User: The target is a PRC-barrel domain-containing protein from Acetobacteraceae.

Target sequence: MTLPVLAQQPPDPAAFVGREAFASDGARIGLIRRVVTNRDGVPMGLLIEMEDGAVLVPFQQVSNRQGRVILPLTRDEAEALPRLPARN

Starting minibinder: QEEEEEERELAALLKDMAKSPSARRLFIRQLREMDPQFVRSNPDNADEFFEEYVKEMMETVRARMEAQ

Structure prediction before any mutation:
Amino acid sequence: MTLPVLAQQPPDPAAFVGREAFASDGARIGLIRRVVTNRDGVPMGLLIEMEDGAVLVPFQQVSNRQGRVILPLTRDEAEALPRLPARN
Amino acid sequence: QEEEEEERELAALLKDMAKSPSARRLFIRQLREMDPQFVRSNPDNADEFFEEYVKEMMETVRARMEAQ
């Protein structure tokens, strides 16, 4: 199975920065602070700023629906991930 | 300078992710949804793919820190 991300991924990962990420359950997760790429510039993950720190979410099945960046995880799942401290 | 600080922070986060059962479980669930046959055909495939995924990001972060 091919990765669906290739068809939905823009050539410029910076286009995600500053947009709000939403969970699959409709809850807001937070602002996308950075797209983490491999050496070839292929997006590998999204660093998303939540209230108590930033989480890195896999960039596997990200979709853009009605102008929203929708991630294939729930808000609770995002909250269970390891965190960076929030930046000021 | 701020990018260097963020790279160090990302490296630490990736180390934590590599050891995190929650991060591994989420990744494997997402992979199973995308490619169920890949996960089903060999029970080690998902864990190996997660390890390679984290390793690839870590290598990129380290390379950026070294290229200063």

Reply: All structures and binding effects discussed here are computed predictions, not experimental measurements.

User: The first candidate is D35E, in a binder loop with no steady target contact. Does it bind more tightly or more loosely than the starting design?

Reply: Neither; it is predicted to bind about as well. The longer glutamate keeps the charge and only grazes target P4, probably too little to matter. The starting design stays.

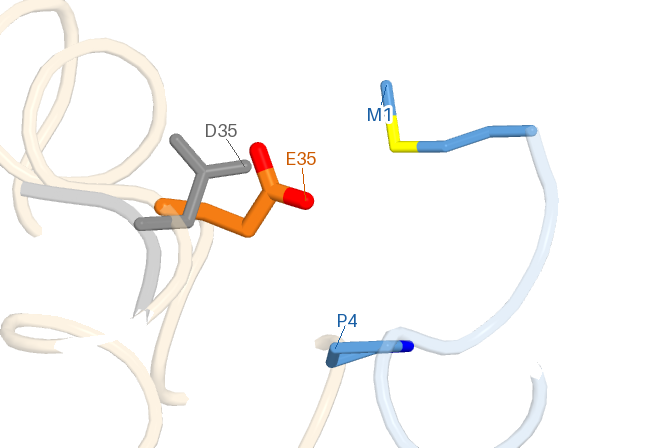
D35E near target M1 and P4, with the old side chain gray, the new one orange and target residues blue. In every panel, a dashed line is a polar contact in that particular model; the text counts only contacts that most of the models share.

User: Binder L31, in helix 2, just brushes target Q60. L31D: good idea or bad idea?

Reply: Neither, really. Predicted binding holds steady. Aspartate brushes the same glutamine, suggesting that this edge position does not need a hydrophobic side chain. The mutation is not kept.

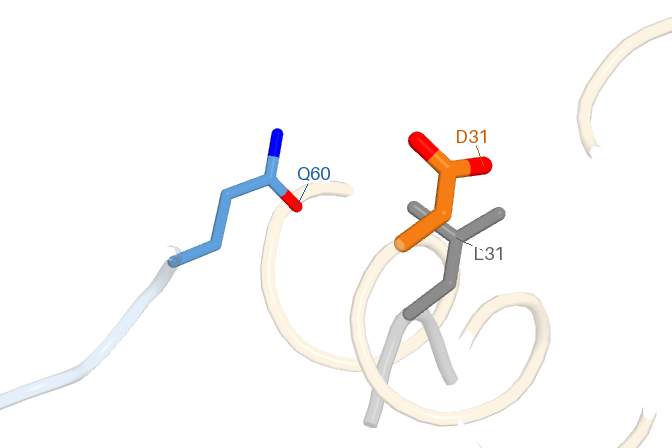
L31D beside target Q60.

User: Binder E6, in helix 1, forms salt bridges with target R33 and R34. Does E6M gain or lose affinity?

Reply: Neither; computed affinity is about the same, so E6 stays. Methionine gives up the bridges and lightly touches target R33, R34 and L47. The bridges may contribute little, as is common when water competes for charged groups.

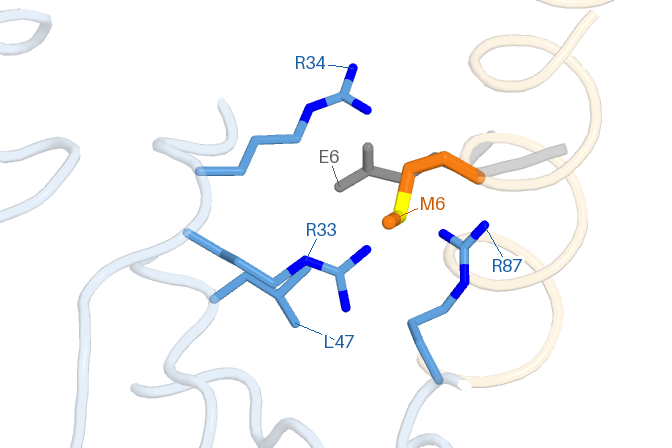
E6M with target R33, R34, L47 and R87.

User: In helix 1, binder L10 rests on target R34, V36 and L47, and binder L13 on target P82, R83 and L84. Binder A63, in helix 4, has no steady contact. Characterise the effect of L10T/L13K/A63P.

Reply: Strongly unfavourable: predicted binding suffers badly, and the candidate is dropped. No reliable bound arrangement emerges. Polar replacements could spoil the leucines' hydrophobic packing, and proline could disrupt helix 4, but these effects cannot be separated.

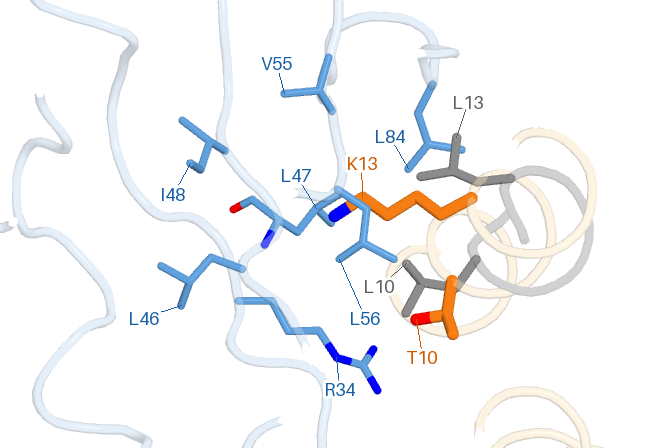
L10T/L13K overlaid on the earlier design's pose, near target R34, L47, L56 and L84.

User: In helix 2, binder L26 lies against target L73 and L81, and binder F27 against target P58. Binder R29 hydrogen-bonds to the target's P72 backbone and pairs with its E77. Is L26A/F27Y/R29K tighter or looser?

Reply: Far looser in the prediction, so it is set aside. Its position on the target is uncertain. Alanine removes much of a hydrophobic side chain, and lysine may not reproduce arginine's hydrogen bonds, though no single mutation can be blamed.

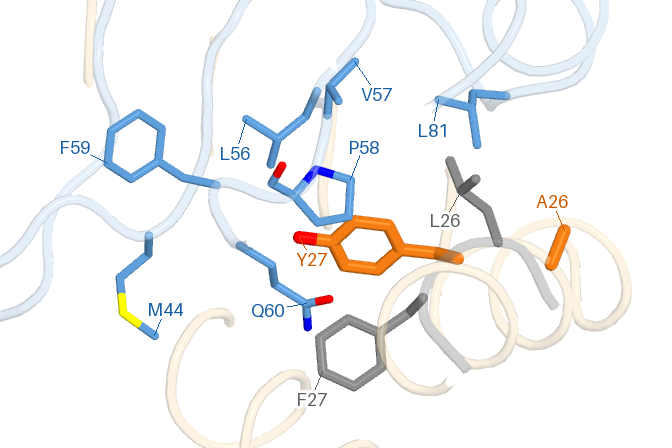
L26A/F27Y overlaid on the earlier design's pose, near target L56, P58 and L81.

User: E6R/R29S changes the binder's salt-bridge partners for target R33 and R34, and for target E77. Good idea or bad?

Reply: Bad idea; modelled binding drops sharply, and neither mutation is kept. There is no dependable pose to inspect. The new arginine may repel the target's arginines, while serine is probably too short to reach target E77 and the P72 backbone.

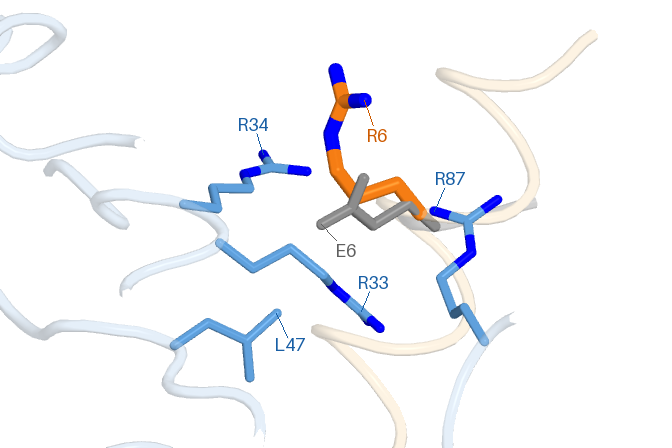
E6R overlaid on the earlier design's pose, near target R33, R34 and R87.

User: Tell me whether F27Y alone, at the ring resting on target P58, gains or loses affinity.

Reply: Neither; predicted affinity is essentially unchanged, and F27 stays. Tyrosine keeps a ring against target P58. That suggests the loss with L26A/F27Y/R29K comes from the other mutations or from the combination.

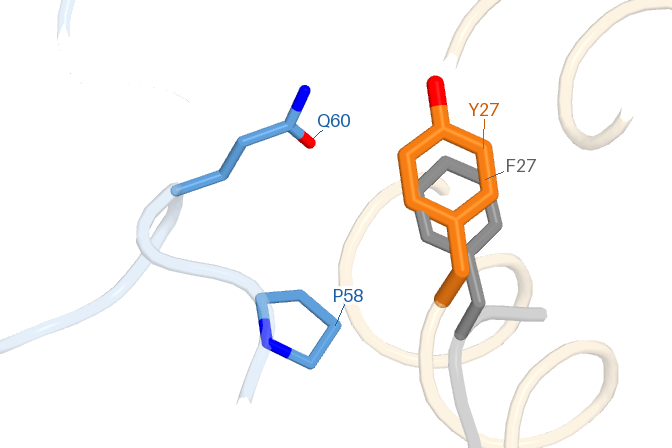
F27Y beside target P58 and Q60.

User: Binder L13 meets target P82 through L84, binder L26 meets target L73 and L81, and binder Q30 hydrogen-bonds to the target's P72 backbone. How would you characterise L13E/L26Q/Q30E?

Reply: Very unfavourable: computed binding falls steeply, so the starting design stands. No trustworthy pose remains. Putting charged or polar groups where leucines cover nonpolar surface is a plausible cause, although Q30E may contribute too.

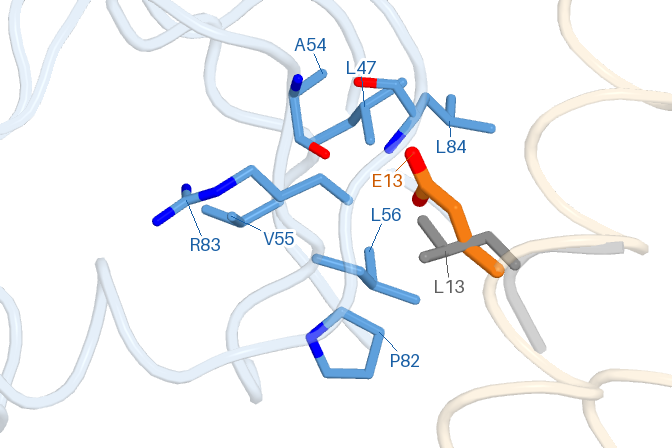
L13E overlaid on the earlier design's pose, near target L56, P82, R83 and L84.

User: L13W/E33H/M57Q changes the same L13, along with binder E33, which has no steady contact, and binder M57, which nestles against target V36, M44 and L56 from helix 4. Tighter or looser?

Reply: Much looser, by prediction, and it is not kept. The binder cannot be placed with confidence. Tryptophan may be too bulky for the leucine's site, and glutamine may suit the methionine's hydrophobic patch poorly.

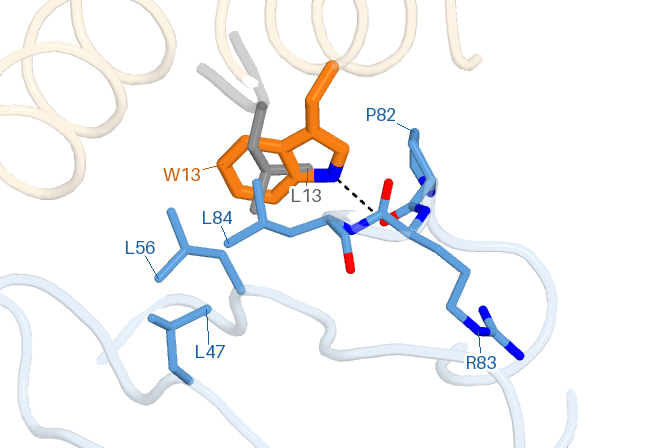
L13W with target L47, L56, P82, R83 and L84.

User: Q30G removes the helix 2 side chain that bonds to the target's P72 backbone. Good idea or bad?

Reply: Good idea; predicted affinity rises, making this the best design so far. Glycine only skims target Q61, but the backbone of binder F27 gains a hydrogen bond to that residue, and binder M17 settles against target P82. Binder L26 and E56 lose their packing with target L73 and N38, respectively. Removing the side chain may let helix 2 sit more comfortably, despite glycine's usual cost in a helix.

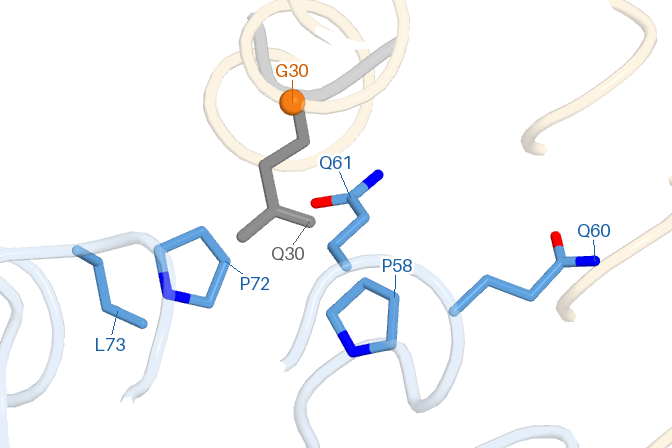
Q30G with target P58, Q60, Q61, P72 and L73.

User: In that design, binder M34 leans on target Q60 and Q61. Binder T60, in helix 4, contacts target T37 and N38 and hydrogen-bonds to the target backbone at T37 and R39. Does adding M34V/T60G gain or lose affinity?

Reply: It gains predicted affinity, and both mutations carry forward. Valine still meets target Q61, while glycine only brushes target T37 through R39. Binder R64 now hydrogen-bonds to the target's T37 backbone. Smaller side chains may ease the fit, but neither mutation can be credited alone.

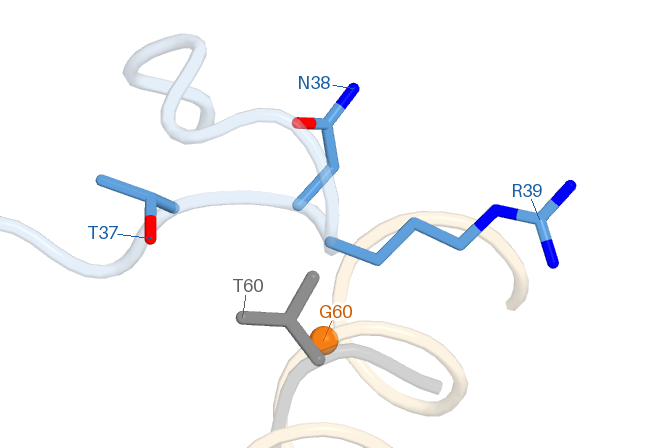
T60G beside target T37, N38 and R39.

User: Binder E7 forms a salt bridge with target R34, and binder E33 now grazes target P72. Characterise E7M/E33R.

Reply: Neutral: modelled binding hardly changes, and the pair is not adopted. Methionine lightly touches target R34, and arginine skims target Q61 and P72. Binder E3 takes up a salt bridge with target R34, which may compensate for the lost one.

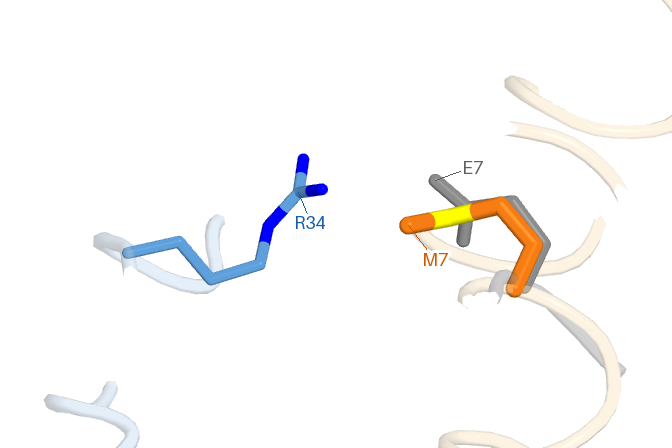
E7M beside target R34.

User: Binder Q1 and E5 have no steady contacts, while binder Y53, in helix 4, sits against target M44 and P58. Does Q1S/E5R/Y53W bind more tightly or more loosely than the best design so far?

Reply: More tightly, according to the prediction, so all three are kept. Tryptophan lies across target M44, L56, V57 and P58 and hydrogen-bonds to the M44 backbone. Binder S1 and R5 make no steady contact, so the larger ring covering more hydrophobic surface is a plausible explanation, though no candidate isolates it.

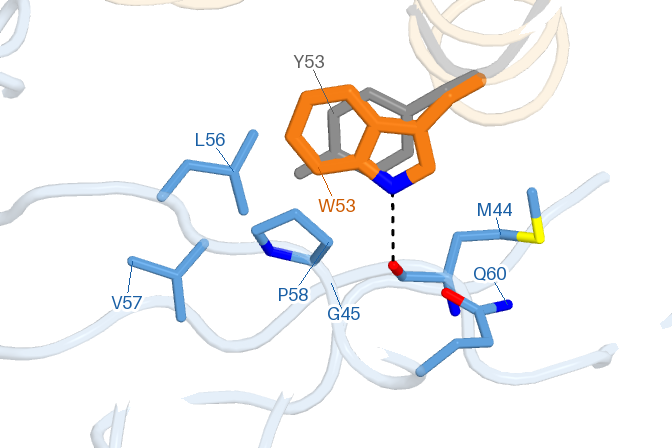
Y53W with target M44, L56, V57 and P58.

User: In helix 1, binder L14 just reaches target L56, and binder M17 rests on target P82. L14E/M17H: good idea or bad?

Reply: Bad idea; predicted binding drops a long way, and both are discarded. With no reliable pose, the reason is tentative: more polar side chains may disturb this hydrophobic face or the binder's own packing.

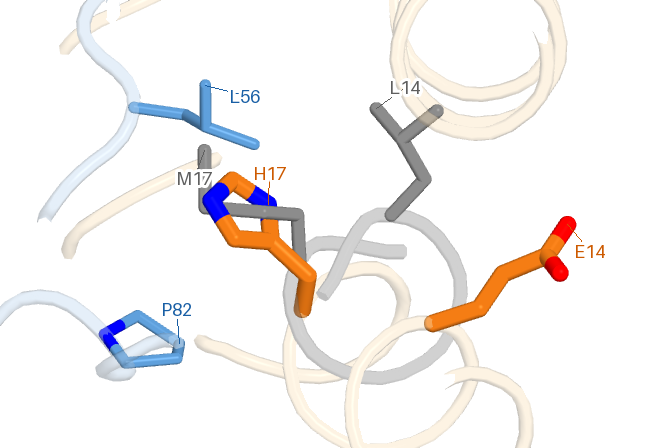
L14E/M17H with target L56 and P82.

User: Binder E9 lies against target L84, binder loop residue S20 meets target P82, and binder G30 skims target Q61. Does E9K/S20N/G30D gain or lose affinity?

Reply: It loses a great deal of computed affinity and is not kept. Lysine contacts target L84 and N88, asparagine stays on target P82, and aspartate presses against target Q60 and P72. Binder F27 loses its backbone bond to target Q61, and binder E2 its salt bridge with target R87. Refilling position 30 may displace helix 2, while lysine adds positive charge near target arginines.

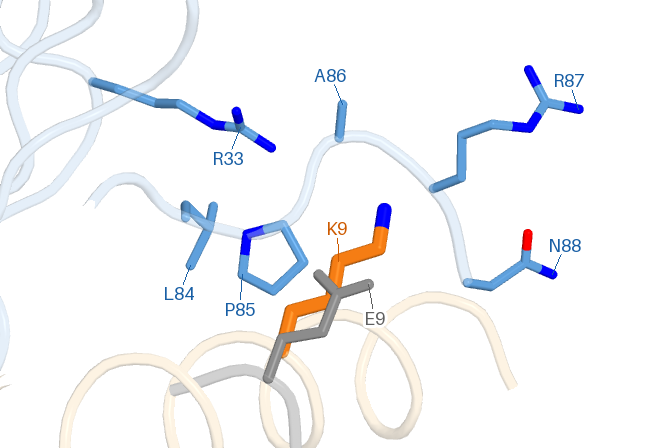
E9K with target R33, L84, R87 and N88.

User: Binder L14 and E33 lightly touch target L56 and P72, respectively, and binder V34 rests on target Q61. Characterise L14H/E33Y/V34E.

Reply: Unfavourable: binding is expected to suffer, so the best design so far stands. Histidine grazes target V36 and L56, tyrosine finds no steady partner, and glutamate stays against target Q61. Binder L10 loses its packing with target V36, which may matter, but the contacts do not clearly explain the decline.

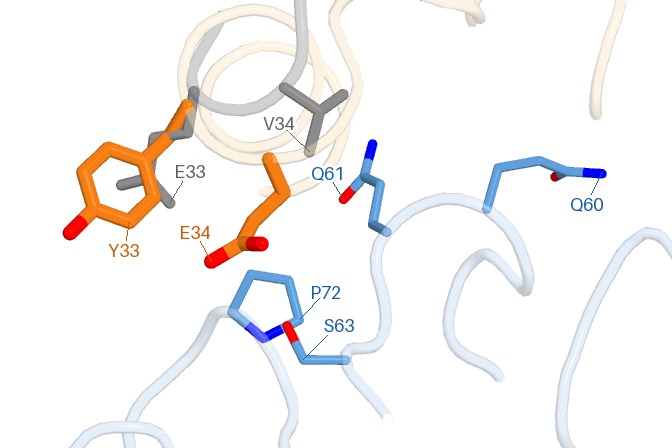
E33Y/V34E with target Q60, Q61, S63 and P72.

User: Binder S22 brushes target A80 and L81, and binder G30 brushes target Q61. Binder R64 hydrogen-bonds to target T37 while sitting near the like-charged target R34. Is S22Y/G30Y/R64N tighter or looser?

Reply: Looser in the prediction, and it is not adopted. Binder Y22 packs against target A80 and L81 and bonds to the target's E77 backbone. Binder Y30 meets target L6, P58 and P72 and bonds to the target's Q60 and F59 backbone. However, asparagine gives up the bonds to target T37, and binder F27 loses its backbone bond to target Q61. Those losses may outweigh the added contacts.

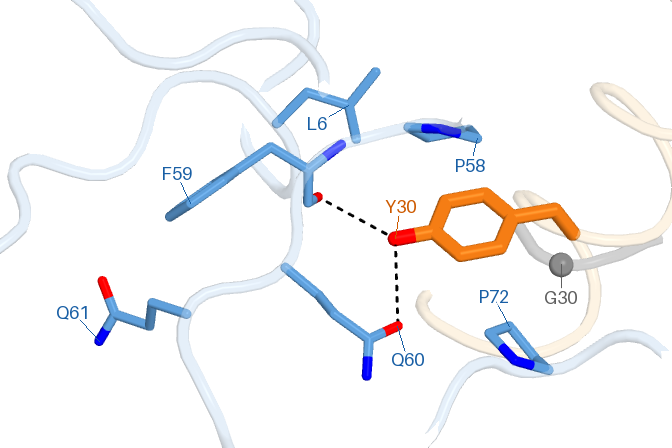
G30Y with target L6, P58, F59, Q60, Q61 and P72.

User: Which design is best overall?

Reply: The one carrying Q1S/E5R/Q30G/M34V/Y53W/T60G. It is predicted to bind far better than the starting design, with a confidently modelled interface.

Final sequence: SEEEREERELAALLKDMAKSPSARRLFIRGLREVDPQFVRSNPDNADEFFEEWVKEMMEGVRARMEAQ

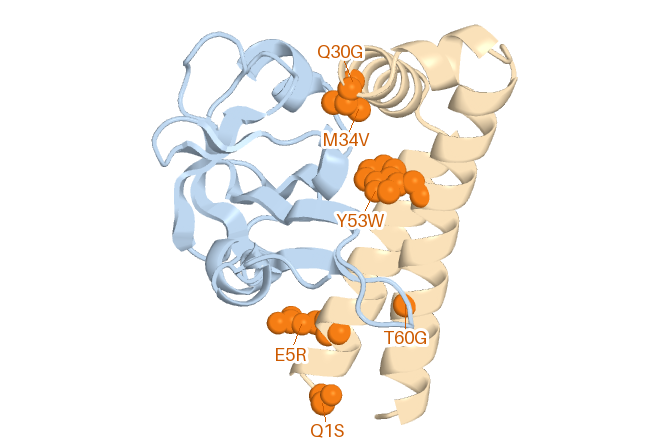
The final complex, with the target pale blue, the binder pale orange and side chains that differ from the start as orange spheres.

User: What does this target want from a binder?

Reply: The predictions favour a largely hydrophobic interface spread over helices 1, 2 and 4. In helix 1, binder L10 covers target V36, while binder L13 and M17 cover the target's P82 to L84 stretch. In helix 2, binder L26 meets target L81, and either phenylalanine or tyrosine at 27 suits target P58. In helix 4, a large aromatic at 53 and methionine at 57 cover the patch around target M44 and L56.

Around that core, the favoured design uses arginine at 29 to engage target E77 and the P72 backbone, and arginine at 64 to bond with target T37. Glycine is preferred at 30, apparently letting the binder backbone reach target Q61, and valine at 34 with glycine at 60 helps as a pair. Binder positions 31 and 35 tolerate the acidic replacements tried, and the salt bridges from 6 or 7 appear individually dispensable.

The predictions argue against polar or charged replacements along the hydrophobic face, shortening binder L26 or R29, refilling position 30, and possibly adding positive charge at 6 or 9, near the target's arginines. These warnings all come from combined mutations, so the share of each remains uncertain.